The target is transposase IS111A/IS1328/IS1533 from Flexistipes sinusarabici.

Target sequence: MKSYEKVVGIDVSKETLSISLYDGKSHISYETRNTVKSFFNDFVKKEKGIDFSKVLFMLENTGVYHLRLATHLSKECGYIVSVANPLVIKRYSQMNLKRVKTDKADARLIAEYGYINGDDWLFSPRDIDYYKIDMKLKAVEDFRKQINMLSNQIEAIEYLPFKDNSTLNAYKNL

Starting minibinder sequence: LRAMIDRLEREIRRFQRRYWRYNPSSGFPPPPGADEPDPDDPGPVTRAEFDRTMANFDRQLDEIARRIDALYRALGLPPNQ

Here is the predicted structure of the unmutated complex.
Amino acid sequence: MKSYEKVVGIDVSKETLSISLYDGKSHISYETRNTVKSFFNDFVKKEKGIDFSKVLFMLENTGVYHLRLATHLSKECGYIVSVANPLVIKRYSQMNLKRVKTDKADARLIAEYGYINGDDWLFSPRDIDYYKIDMKLKAVEDFRKQINMLSNQIEAIEYLPFKDNSTLNAYKNL
Amino acid sequence: LRAMIDRLEREIRRFQRRYWRYNPSSGFPPPPGADEPDPDDPGPVTRAEFDRTMANFDRQLDEIARRIDALYRALGLPPNQ
């Protein structure tokens, strides 16, 4: 399945995107803010000669920071988007003896990996819905941690040389 | 409150398994217990049902969050994240 001729590798962080446009031989690098608007204004619109419907966009799964862009490109633009496991990309880097570890080098690595393997990681709108379910489970997990911390604080209060029964009664409603 | 959290987790995991059963092309591995029969399985998830279910989970999460915050205040403790 070679419906694409170029790959855009995107290294996503909380606030920035490092971008590498790769044609199989060479890279052109960009950096933008991690917003859809900035990605289009500072990268997509500047590459006027490229038909992005024939490009594979390759991202790493960063938990949450990639989802806004990946969703927009896939769902709103209809572009080919892939999201791969960071461990797989890390193993690819190790096998190819990459020598430089910068954000720019990471975007190039993502693009090269996607050029060869991008079809294995195709991202679909249904993946987003499944991820939404998983986010609810993560919130439950976080709340459970907070309850455990509250329990530890109550235990510490009980070791004090004085009692505060009104505070302890409120806690018993856990 | 622990009971509320445990119940919500069970609801979300059951919904996750149901969603995966009818959407196996999602690219995710099956969640734990996805191959186990569920005699009360209502079938595939529609878009409207999915959205209502997410909103319901959010309402329950918000209630749990409010109760946790109230307990921090009642105990005179700073909120922890």

All structures and binding outcomes here are computational predictions, and none has been measured.

## Variant 1

How does the starting binder fare with Y19→F in helix 1, S26→P in a loop, and R47→Y and L75→K in helix 2?

Prediction: It is more likely to bind and becomes the incumbent. F19 loses the hydroxyl and a hydrogen bond to target R126's backbone but still packs against target D129, Y130 and I133. P26 reaches target D120 and W121, while Y47 trades a salt bridge with target D129 for packing on R126. K75 leaves target I154 and T167 to hydrogen-bond with Q153 and Y171. No single substitution can be credited.

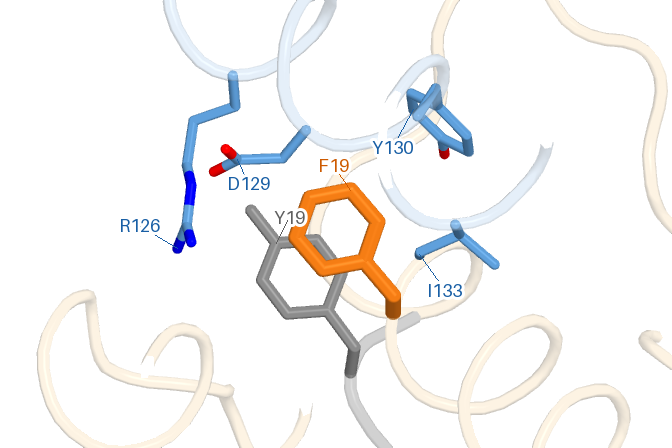
Y19→F beside target R126, D129, Y130 and I133, with the old side chain gray, the new orange and target residues blue. Each close-up shows one of several predicted models, with close polar atoms joined by dashes; the description keeps to bonds found in a majority of the models.

## Variant 2

What follows from E9→R and F19→S in helix 1, F28→S in the loop and F50→Y in helix 2?

Prediction: Binding becomes less likely. The small serines give up nearly all the aromatic packing around target Y130, a plausible cost. R9 swaps a salt bridge with target R144 for one with E141. Y50 hydrogen-bonds to target D129's backbone but leaves K132.

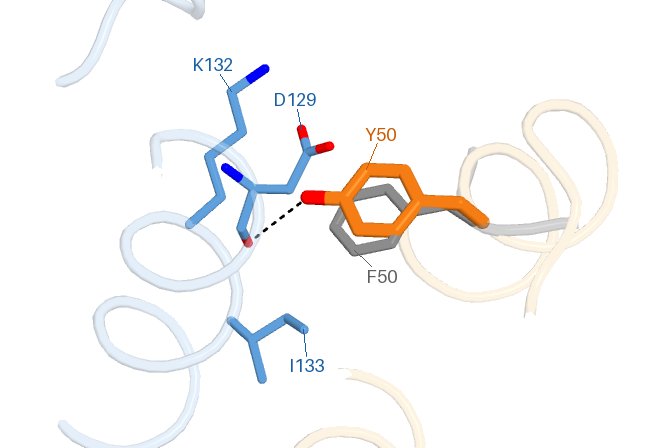
F50→Y near target D129, K132 and I133, with the old binder overlaid on the new pose.

## Variant 3

Does N56→D in helix 2 matter?

Prediction: The model sees little difference, and the incumbent stays. Neither side chain has steady contact with the target, which may explain why the added charge is tolerated.

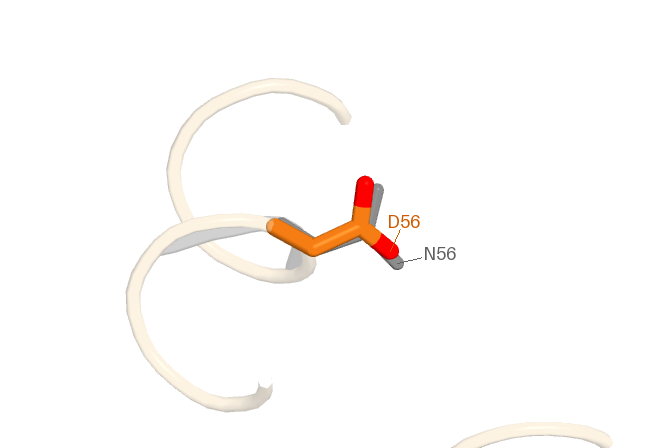
N56→D, with no target residue close enough to draw.

## Variant 4

What about Q16→M in helix 1, with F28→L and P79→H in loops?

Prediction: The odds are about the same, so none is kept. M16 extends packing from target I133 to Y130 and D134. L28 preserves contact with target D127, Y130 and Y131, suggesting an aromatic ring is optional there. Position 79 remains off the interface.

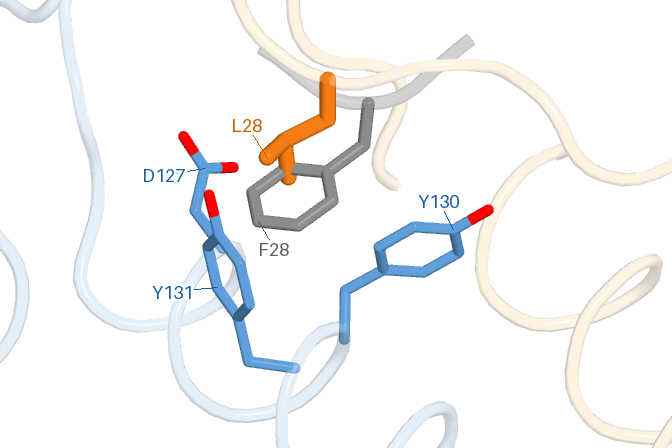
F28→L against target D127, Y130 and Y131.

## Variant 5

How do F19→W and W20→V in helix 1 fare with L71→Y in helix 2?

Prediction: This variant is less likely to bind. Positions 19 and 20 keep their partners, including target Y130, and Y71 adds target Y171. However, binder N23 and V45 lose backbone hydrogen bonds to target Y130 and R126, so the resized side chains may disturb the nearby loops.

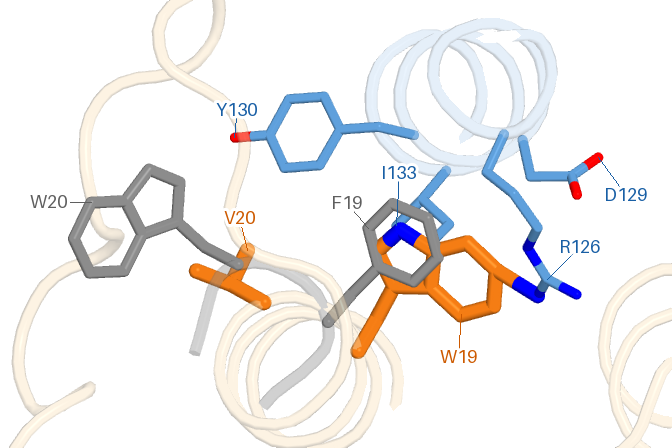
F19→W and W20→V by target R126, D129, Y130 and I133.

## Variant 6

What happens with Q16→R and W20→Y in helix 1, plus S25→N and P79→A in loops?

Prediction: The modelled chance of binding falls. R16 gains a salt bridge with target D134, Y20 stays against target Y130, N25 keeps a hydrogen bond to target D127, and A79 only grazes the target. Lost packing by binder P26 and F28 may outweigh the gains.

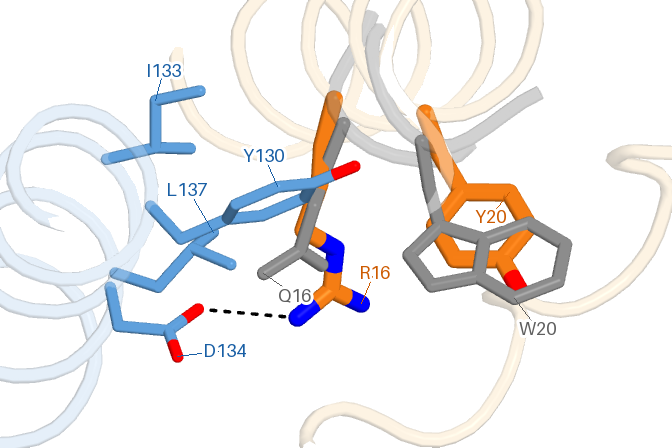
Q16→R and W20→Y near target Y130, I133, D134 and L137.

## Variant 7

What does E9→R do alone in helix 1?

Prediction: The outlook hardly changes, and E9 stays. Arginine replaces the salt bridge to target R144 with a nearby like charge, yet still packs on target V140. That bridge appears dispensable.

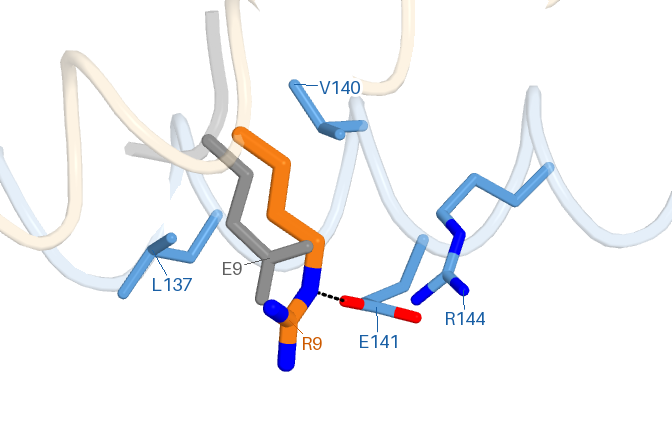
E9→R among target L137, V140, E141 and R144.

## Variant 8

How does the model treat D58→Q in helix 2?

Prediction: Binding is about as likely, leaving the incumbent in place. The salt bridge with target K136 becomes a hydrogen bond, so a neutral polar partner seems sufficient.

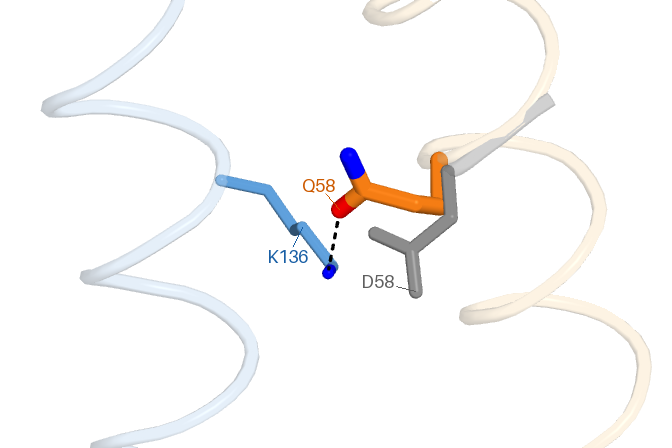
D58→Q beside target K136.

## Variant 9

Does K75→R in helix 2 change the picture?

Prediction: It comes out roughly level and is not retained. Arginine leaves target Q153 but packs on A170 and hydrogen-bonds to Y171. Either long, basic side chain apparently suits this site.

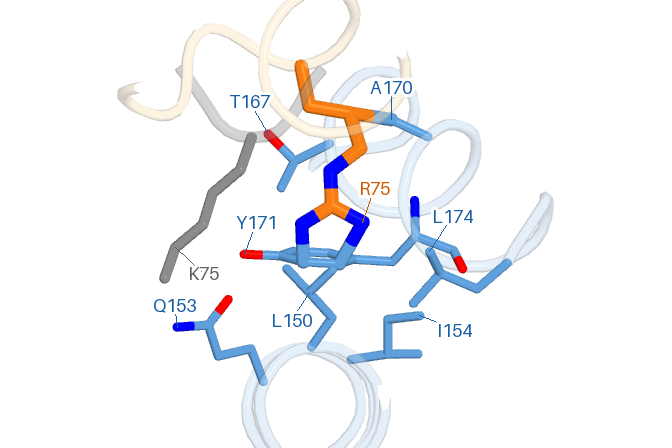
K75→R near target Q153, A170 and Y171.

## Variant 10

What comes of Q16→R in helix 1 with the loop substitutions G27→Q and D35→N?

Prediction: The model rates binding more likely, making this the incumbent. R16 forms a salt bridge with target D134 and packs on Y130 and I133. Where glycine had no steady contact, Q27 hydrogen-bonds to the backbone of target V83, W121 and L122 and packs on F123 and D127. N35 stays clear of the target. Since R16 also appears in the less favored variant 6, Q27 is an attractive explanation, though it is never tested alone.

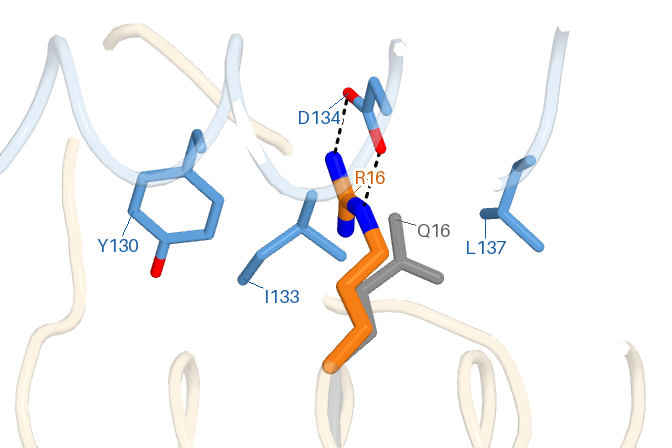
Q16→R with target Y130, I133, D134 and L137.

## Variant 11

Where do R13→K in helix 1 and Y72→M and A74→K in helix 2 leave the binder?

Prediction: It is less likely to bind than the incumbent. K13 maintains packing on target L137, and K74 just brushes target A170. M72 loses the tyrosine's contact with target L150, possibly leaving that hydrophobic side chain less covered.

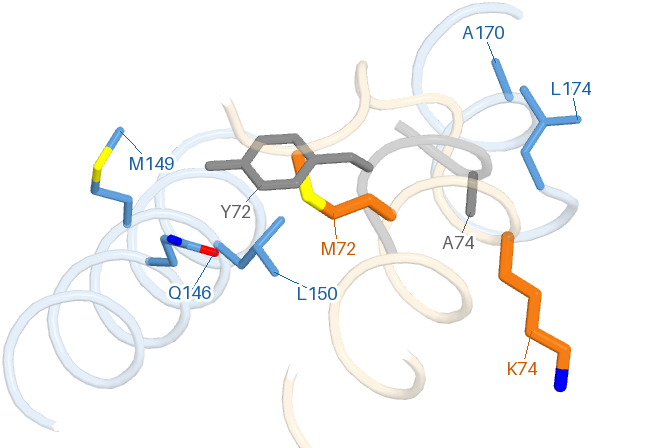
Y72→M and A74→K near target L150 and A170.

## Variant 12

What is the effect of L8→V and F19→P in helix 1, A65→E in helix 2 and L77→T in a loop?

Prediction: Binding is far less likely. P19 loses the ring's contacts with target R126, D129, Y130 and I133, and proline may also distort the helix. The shorter V8 scarcely reaches target V140, E65 puts a charge against hydrophobic target F143, and T77 makes no steady contact. Binder Q27 also loses hydrogen bonds. Several of these changes could contribute.

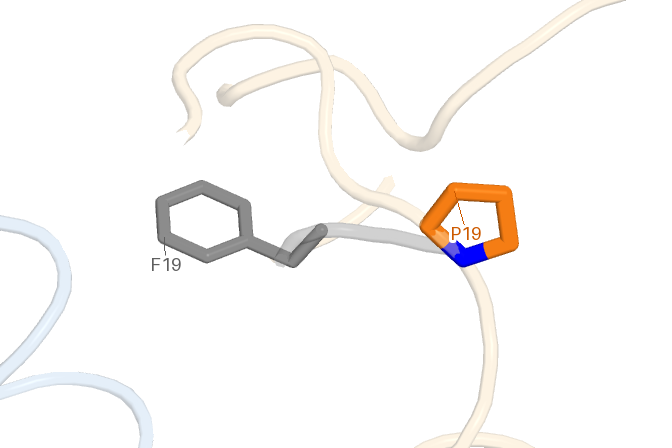
F19→P, with the old binder overlaid on the new pose and no target residue close enough to draw.

## Variant 13

How does L1→M at the binder's N-terminus fare?

Prediction: The chance of binding rises, and this becomes the incumbent. M1 keeps contact with target I147 and adds L174, while binder K75 regains a hydrogen bond to target Q153. The longer, flexible side chain probably fits this hydrophobic patch better.

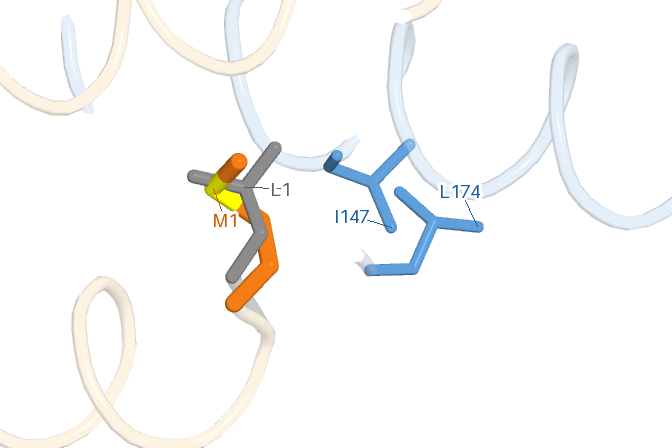
L1→M beside target I147 and L174.

## Variant 14

What does L61→I in helix 2 do?

Prediction: There is no clear shift, so L61 remains. Both isomers pack on target K136, A139 and F143, suggesting that either branching pattern fits.

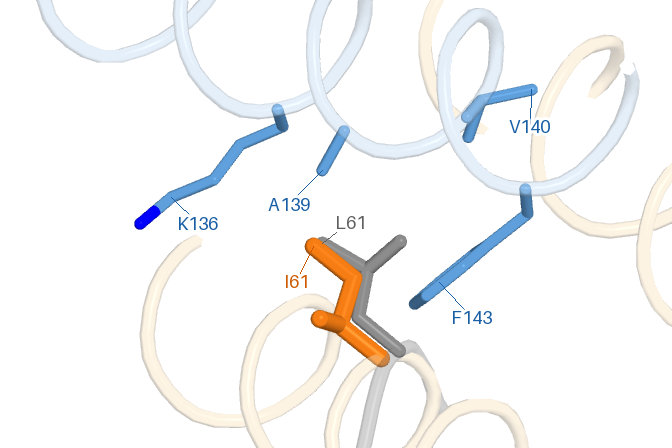
L61→I against target K136, A139, V140 and F143.

## Variant 15

What happens with F50→Y alone in helix 2?

Prediction: The model finds it less likely to bind. Tyrosine gains a hydrogen bond to target D129's backbone but loses packing on K132. Binder F57 also leaves target K136, and binder N23 loses its bond to target Y130. Accommodating the hydroxyl seems to cost more than it returns, consistent with variant 2.

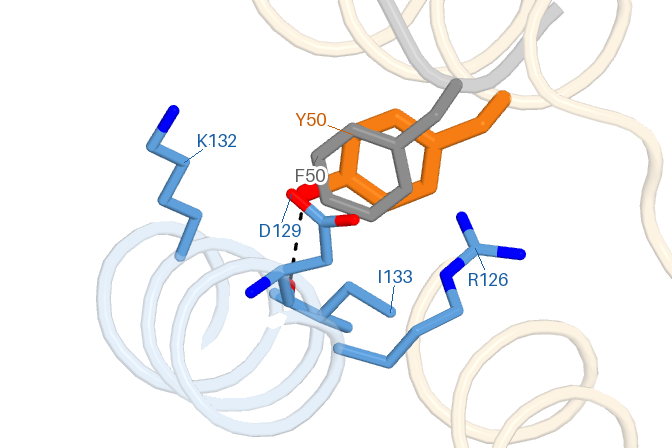
F50→Y among target R126, D129, K132 and I133.

## Variant 16

How do P26→N in the loop and A74→H and K75→L in helix 2 fare?

Prediction: Together they make binding less likely. N26, like the proline, only skims the target. H74 adds hydrogen bonds to target S166, but L75 gives up target L150 and the bond to Q153 for packing on T167. Losing the long, basic side chain may be the cost.

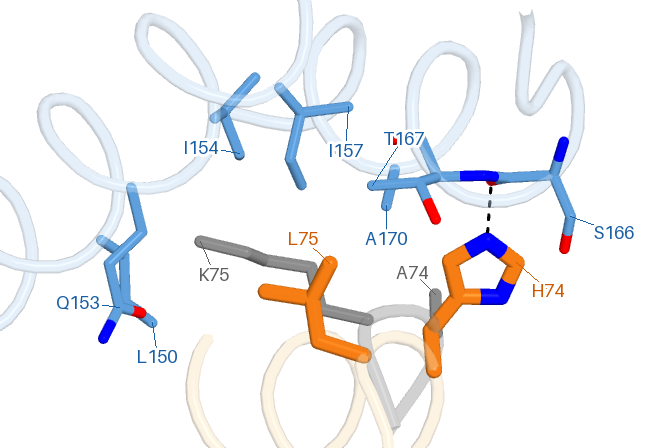
K75→L and A74→H near target L150, Q153, S166, T167 and A170.

## What the predictions favor

The best design is variant 13, far more likely to bind than the start, by the model. It carries L1→M, Q16→R, Y19→F, S26→P, G27→Q, D35→N, R47→Y and L75→K.

Final sequence: MRAMIDRLEREIRRFRRRFWRYNPSPQFPPPPGANEPDPDDPGPVTYAEFDRTMANFDRQLDEIARRIDALYRAKGLPPNQ

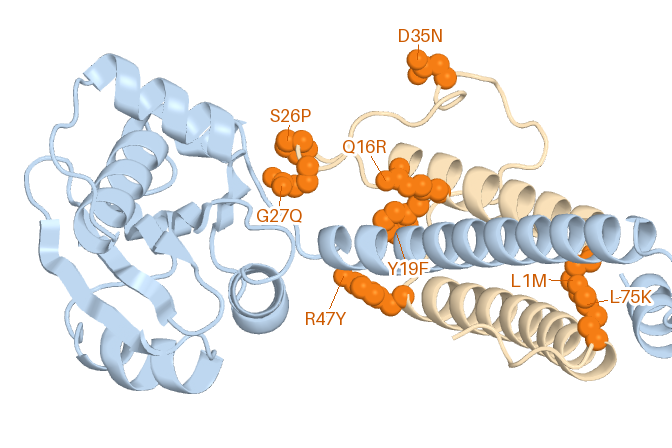
The final complex, with the target pale blue, the binder pale orange and side chains that differ from the start as orange spheres.

The predictions favor a largely hydrophobic binder face along the target's helices. Binder F19, W20, F28 and F50 cover the region around target Y130 and I133. Binder L8, L61, A65 and I68 meet the patch around target V140 and F143, while binder M1, L71 and Y72 cover target I147, L150 and L174. Only methionine at position 1 is shown to help on its own.

Around this face, the favored design has binder R16 paired with target D134, binder Q27 bonded to target backbone, and a long, basic residue at binder position 75. Salt bridges from binder positions 9 and 58 appear optional.

The predictions argue against tyrosine at binder position 50. Less certainly, because these substitutions come in groups, they discourage serine, proline or tryptophan at 19, smaller side chains at 8 and 20, serine at 28, a charge at 65, methionine at 72 and leucine at 75.